Redesigning a minibinder against a phage holin

The target was a holin from unclassified Caudoviricetes, possibly just one domain of it.

Target sequence: MNQSDIWVMIAQTALNYIFVSVITSGSQKATVTDLKTDLRTTKEDIMSELKDSRESLLKDSEAATMAVIDVLKAEIKAGEKPND

Starting binder: SETAEEKATAILKGLSPPERDRVLAQIIQHLADEILDWLDRKLSEEGDGPSPELKSRAAEVQRAFNAVVAAAKSGAPLEEIARLILELYKLLAQ

Modelled complex:
């Protein structure tokens, strides 16, 4: 319970860091390259920590997690691409 | 007919309180992964650095994600949490 809160806080802190870096960055091409490197590092760190948490918590809760995600994303897809 | 928010709320209400907390944390983990993938794709579209448009969208996405986390941690109504997640997905789809 509270262990999940710690992982959420770590992910939130790391995500906020990279988002602030993007929002406050300059317009130079080297800046995009640096931001993508930082983003990859941030994602790898978060996903490594989430992977361990996911494996230890997961198998009986994952179906409900994905059902919620799928229901909400289906609303978006129905609005975006009804055809073709 | 039942809205997406109502369907999501019903799934969450069917869980025991400790299972619901685990599922909400897992949802937040999946959102973080999707948001970082979204940002990576948007940065790949930039030439000389993030455009003002991307910066504005990133700020909106950041605020929406933080609102989901705050609502989950504060024990907000499940209907509110589901609405906030849907709003975040709408931002990513733009």
């Amino acid at each position: 319970m509270n262990q999940s809160d710690i992982w959420v806080m770590i992910a939130q802190t790391a995500l906020n860091y990279i988002f602030v870096s993007v929002i406050t960055s300059g317009s130079q091409k080297a800046t995009v390259t640096d931001l993508k490197t930082d983003l990859r590092t941030t994602k790898e760190d978060i996903m490594s920590e989430l992977k361990d948490s996911r494996e230890s918590l997961l198998k009986d809760s994952e179906a409900a997690t994905m059902a919620v995600i799928d229901v909400l994303k289906a609303e978006i897809k129905a609005g975006e691409k009804p055809n073709d | 007919s039942e809205t997406a928010e109502e369907k999501a709320t019903a799934i969450l209400k069917g869980l025991s309180p400790p299972e619901r907390d685990r599922v909400l944390a897992q949802i937040i983990q999946h959102l973080a992964d999707e948001i970082l993938d979204w940002l990576d794709r948007k940065l790949s579209e930039e030439g000389d650095g993030p455009s003002p448009e991307l910066k504005s969208r990133a700020a909106e996405v950041q605020r929406a994600f933080n609102a989901v986390v705050a609502a989950a941690k504060s024990g907000a109504p499940l209907e509110e949490i589901a609405r906030l997640i849907l709003e975040l997905y709408k931002l990513l789809a733009q």

All structures and binding outcomes here were computed, not measured.

In round 1, the binder replacements P50A and F65M were predicted to hurt binding. P50, in a loop, had rested against target V22 and L35, which alanine only grazed. On helix 3, methionine kept F65's contact with target L15 but lost Q12. Either loss of packing could have mattered, and the starting design remained the running best.

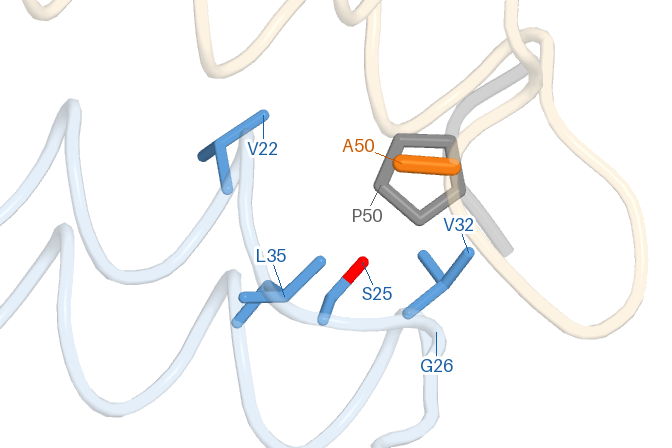
P50A near target V22, S25 and L35, with the old side chain gray, the new one orange and target residues blue. Dashes in these pictures mark polar contacts in a single prediction; the discussion ignores those that don't recur across predictions.

In round 2, predicted binding with Q29F and Y89D improved. Q29, on helix 2, had touched only target L50, whereas phenylalanine also reached W7, A11, I46 and E49, a largely nonpolar patch that plausibly suited a ring. On helix 4, aspartate kept Y89's contact with target I76 but gave up L72 and K73. Neither replacement was tested alone, and both entered the running best.

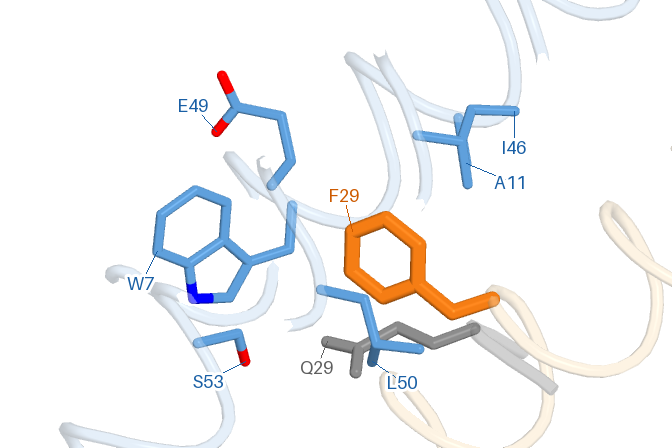
Q29F among target W7, A11, I46, E49 and L50.

With E2M and F29N in round 3, binding was expected to be poorer. Binder position 2 had no steady contact before or after. The small, polar asparagine merely brushed target W7 and L50, so losing the ring's packing seemed the likelier cause. The pair was dropped.

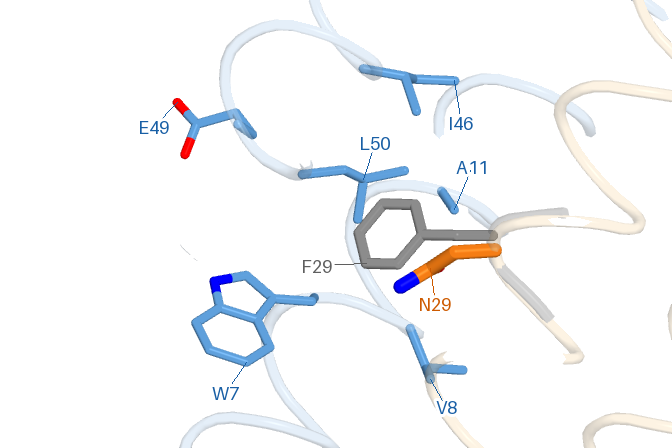
F29N beside target W7, A11, I46 and L50.

In round 4, modelled binding under D48E and D89Y was impaired. The binder's loop lost the backbone hydrogen bond between D48 and target Q28. The restored tyrosine regained target L72 and K73, but the broader contact did not rescue the pair, and D89 stayed.

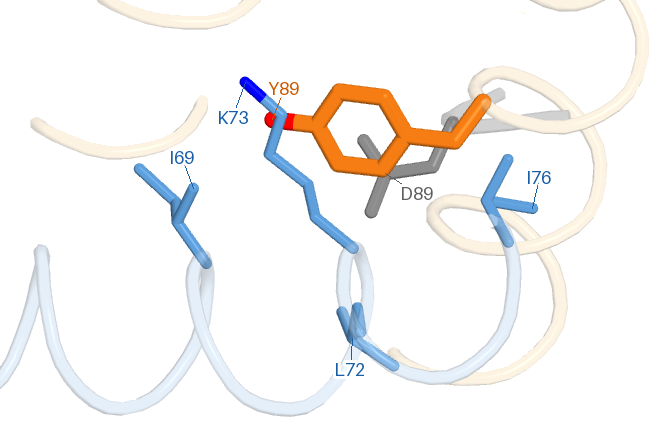
D89Y facing target L72, K73 and I76.

Round 5's K7D and A58I hurt predicted binding. On helix 1, aspartate still touched target V71 but reversed the lysine's charge. On helix 3, isoleucine added target V22 and I23 to alanine's contact with F19. These contacts did not explain the decline, and neither replacement was kept.

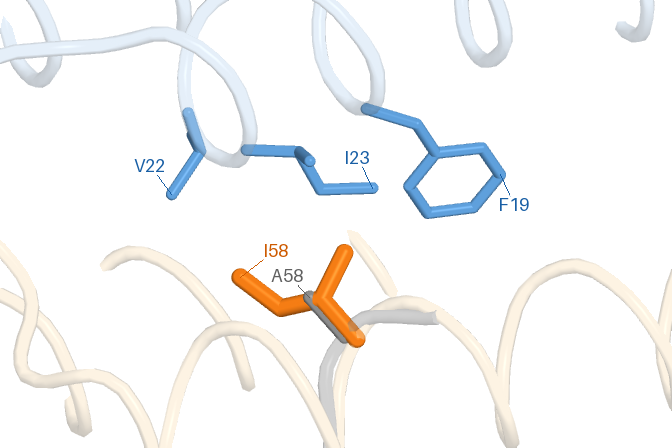
A58I next to target F19, V22 and I23.

In round 6, computed binding with L39V and D40V worsened sharply. Both valines touched target L39, but binder D40's salt bridge to target K36 was gone. That loss may have been compounded by placing adjacent valines, which are poor helix formers, in helix 2. The running best stood.

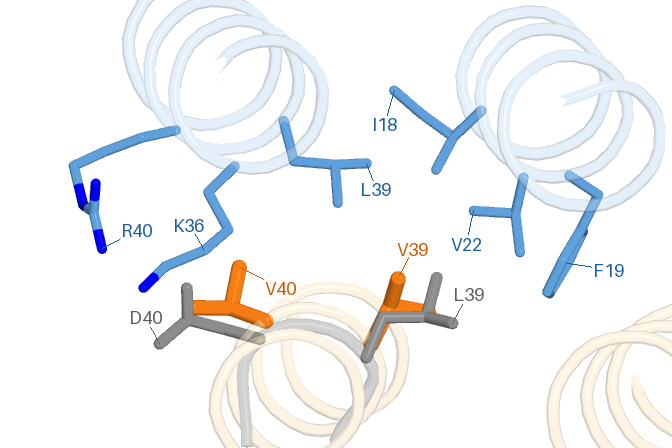
L39V and D40V near target V22, K36 and L39.

With F29W and I35W in round 7, binding was expected to be far poorer. Binder W29 hydrogen-bonded to target W7's backbone and reached I10, L39 and K43, but left E49 and L50. Binder W35 added target I18 to L15 and F19, while neighboring binder L36 lost target I18 and K43. The bulky rings may have disturbed helix 2's fit, and both were discarded.

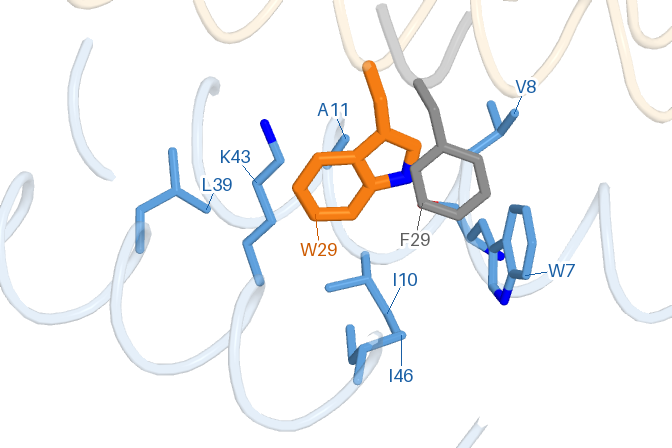
F29W among target W7, I10, A11, K43 and I46.

In round 8, predicted binding under I27F and S44R was severely impaired. On helix 2, I27 had nestled against target T65 and V68, and S44 had hydrogen-bonded to target K36. Both new side chains were larger, but the complex could not be modelled reliably, so crowding was only a guess. Neither was retained.

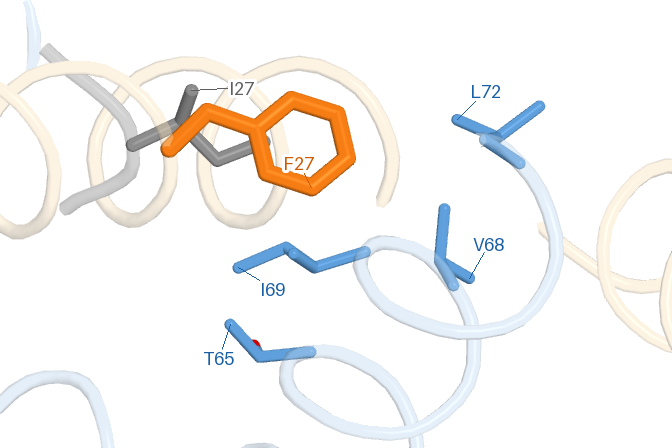
I27F with target T65, V68, I69 and L72.

Round 9's E5V and D48E were predicted to hurt binding and were set aside. Position 5, on helix 1, only skimmed target L72 either way. As in round 4, glutamate at 48 lost the backbone hydrogen bond to target Q28, suggesting that the shorter aspartate better supported the loop's shape.

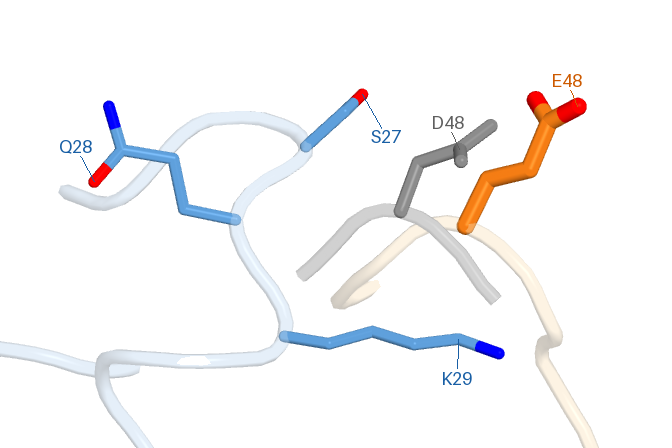
D48E alongside target S27, Q28 and K29.

In round 10, modelled binding with R22H and P50A worsened greatly. R22, early in helix 2, had leaned on target L57, while histidine made only glancing contacts. Alanine again loosened the loop's packing, and binder D48 again lost its bond to target Q28, hinting that the rigid proline held this loop in position. Both were rejected.

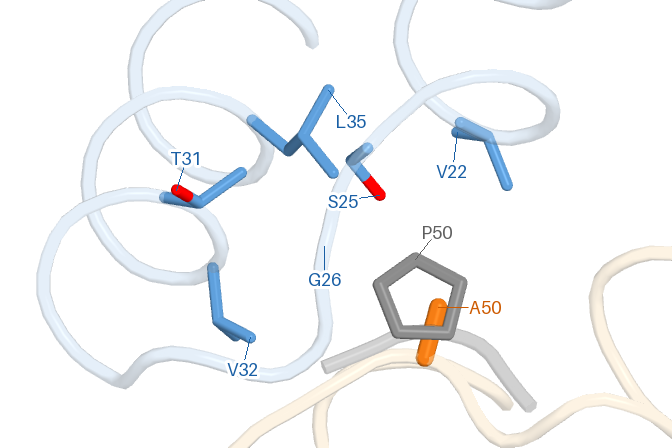
P50A near target V22, S25, V32 and L35.

With F29W and L43M in round 11, binding was expected to be poorer. Tryptophan again bonded to target W7's backbone while losing E49 and L50. Late in helix 2, methionine gave up leucine's packing against target L35 and K36, and binder S44 lost its hydrogen bond to that lysine. Either replacement could have been responsible, and neither was kept.

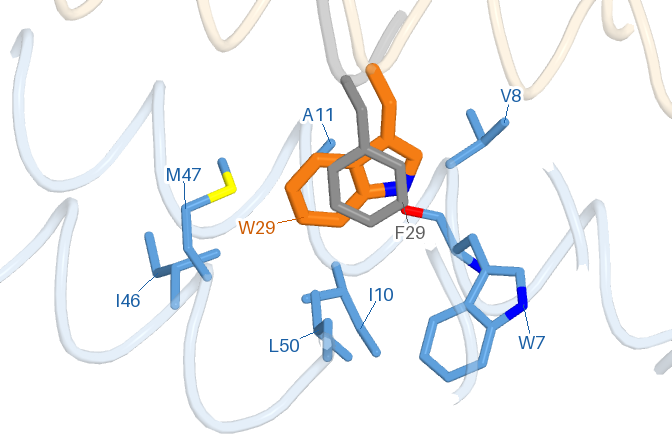
F29W beside target W7, I10, A11 and I46.

In round 12, computed binding under I28W and Q62D was heavily impaired. Binder I28 had touched target V8, while Q62, on helix 3, had hydrogen-bonded to target N16 and lain against F19. No dependable structure emerged to explain the result, and the round 2 design remained the running best.

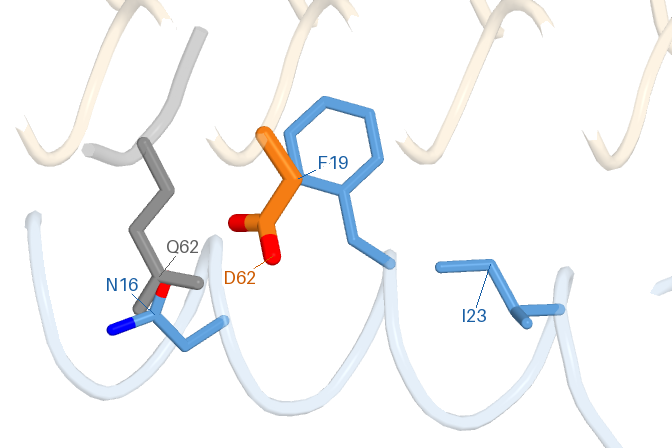
Q62D with target N16, F19 and I23.

Round 13's R22Q and H30Y helped predicted binding. Glutamine kept arginine's contact with target L57, added L58, and hydrogen-bonded to S61 and the backbones of S56 and L58. An amide both donates and accepts hydrogen bonds, which may have suited this stretch around a target loop. Binder H30 had touched target I69, whereas tyrosine also reached L50, T65 and M66 and hydrogen-bonded to R54. The two helix 2 replacements shared the credit and joined the running best.

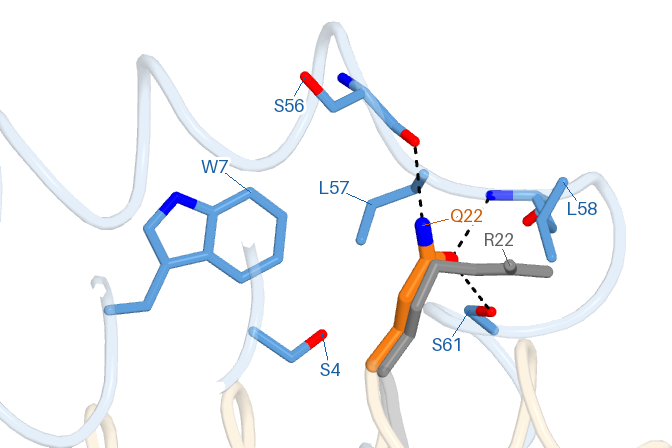
R22Q by target S56, L57, L58 and S61.

In round 14, predicted binding with K7M and A59Q worsened. Methionine kept lysine's contact with target V71, and glutamine, on helix 3, sat more fully against target I23 than alanine had. Neither contact explained the decline, although elsewhere binder Q22 and Y30 lost their bonds to target S56 and R54, respectively. The pair was dropped.

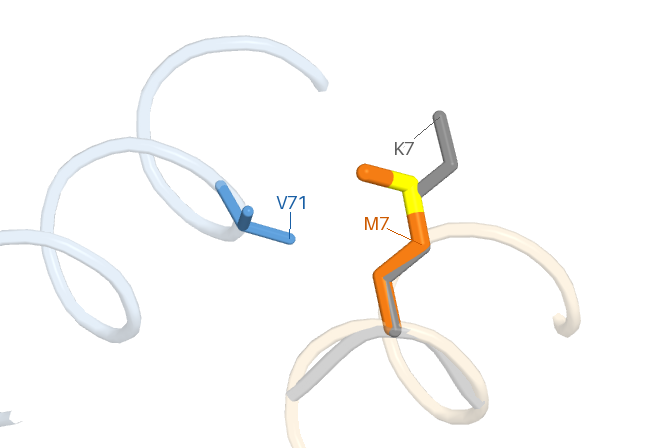
K7M next to target V71.

With E5V and P18E in round 15, binding was expected to be much poorer. Position 5 still only grazed target L72. At the start of helix 2, glutamate traded proline's contact with target L58 for L57 and a salt bridge to R54. Binder E19 also lost target L58, and binder Q22 its bond to target S56, so the bridge may have come at the expense of the local fit. The running best was unchanged.

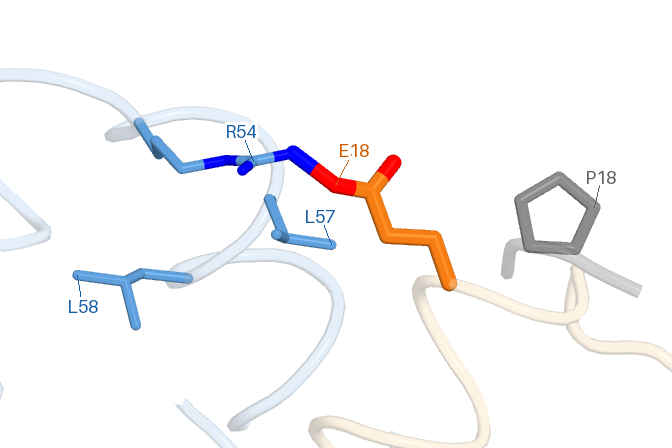
P18E near target R54, L57 and L58.

In round 16, modelled binding under P18E and D33L was improved. This time glutamate lay against target L58, as proline had. Midway along helix 2, leucine gave up D33's salt bridge to target K43 and packed against K43, I46 and M47. That surface, including the lysine's hydrocarbon stem, may have preferred a nonpolar partner, though D33L was never isolated. Both were carried forward.

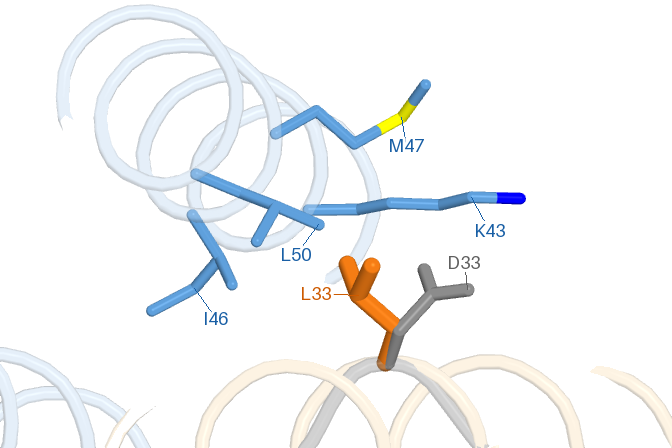
D33L facing target K43, I46 and M47.

Round 17's A4S and Q26N were predicted to hurt binding badly. On helix 1, alanine had touched target E75, and serine added hydrogen bonds to it and to target V71's backbone. The shorter asparagine kept Q26's bond to target S53 but traded T65 for L50. Nearby, binder A25 lost target S4 and W7, and binder Y30 its bond to target R54. Those losses may have outweighed the new bonds, and the pair was discarded.

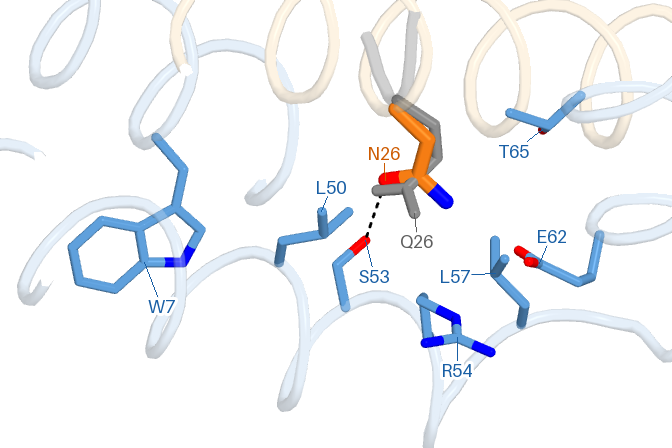
Q26N among target L50, S53, L57 and T65.

The overall best was the round 16 design, carrying P18E, R22Q, Q29F, H30Y, D33L and Y89D. It was predicted to bind far better than the start, with a confidently modelled interface.

Final binder: SETAEEKATAILKGLSPEERDQVLAQIIFYLALEILDWLDRKLSEEGDGPSPELKSRAAEVQRAFNAVVAAAKSGAPLEEIARLILELDKLLAQ

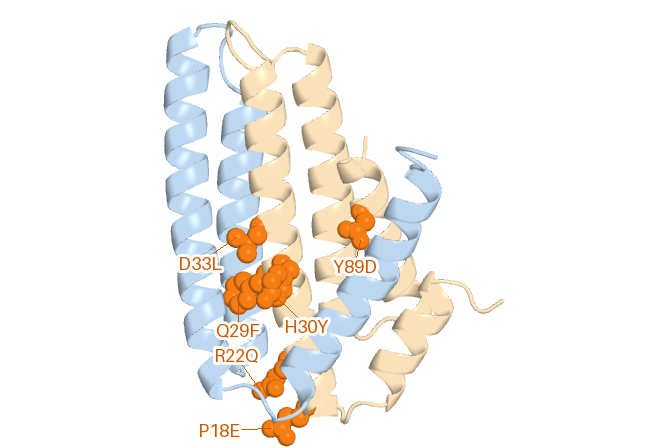
The final complex, with the target pale blue, the binder pale orange and side chains that differ from the start as orange spheres.

The predictions favored a binder whose helix 2 carried most of the interface, though paired replacements left each preference an inference. That meant phenylalanine at 29 between target W7 and L50, tyrosine at 30 spanning target R54 and I69, leucine at 33 against target I46 and M47, and a hydrogen-bonding glutamine at 22 beside the target's L57 and L58 loop. They also favored keeping binder Q26, the trio of D40, L43 and S44 around target K36, and the binder's loop residues D48 and P50.

They argued against asparagine or tryptophan at 29, and against the pairs that removed binder K7 or put large aromatics at 27, 28 or 35. Extra contacts alone were a poor guide, as several designs gained a hydrogen bond or salt bridge while losing neighboring contacts and were predicted to bind worse.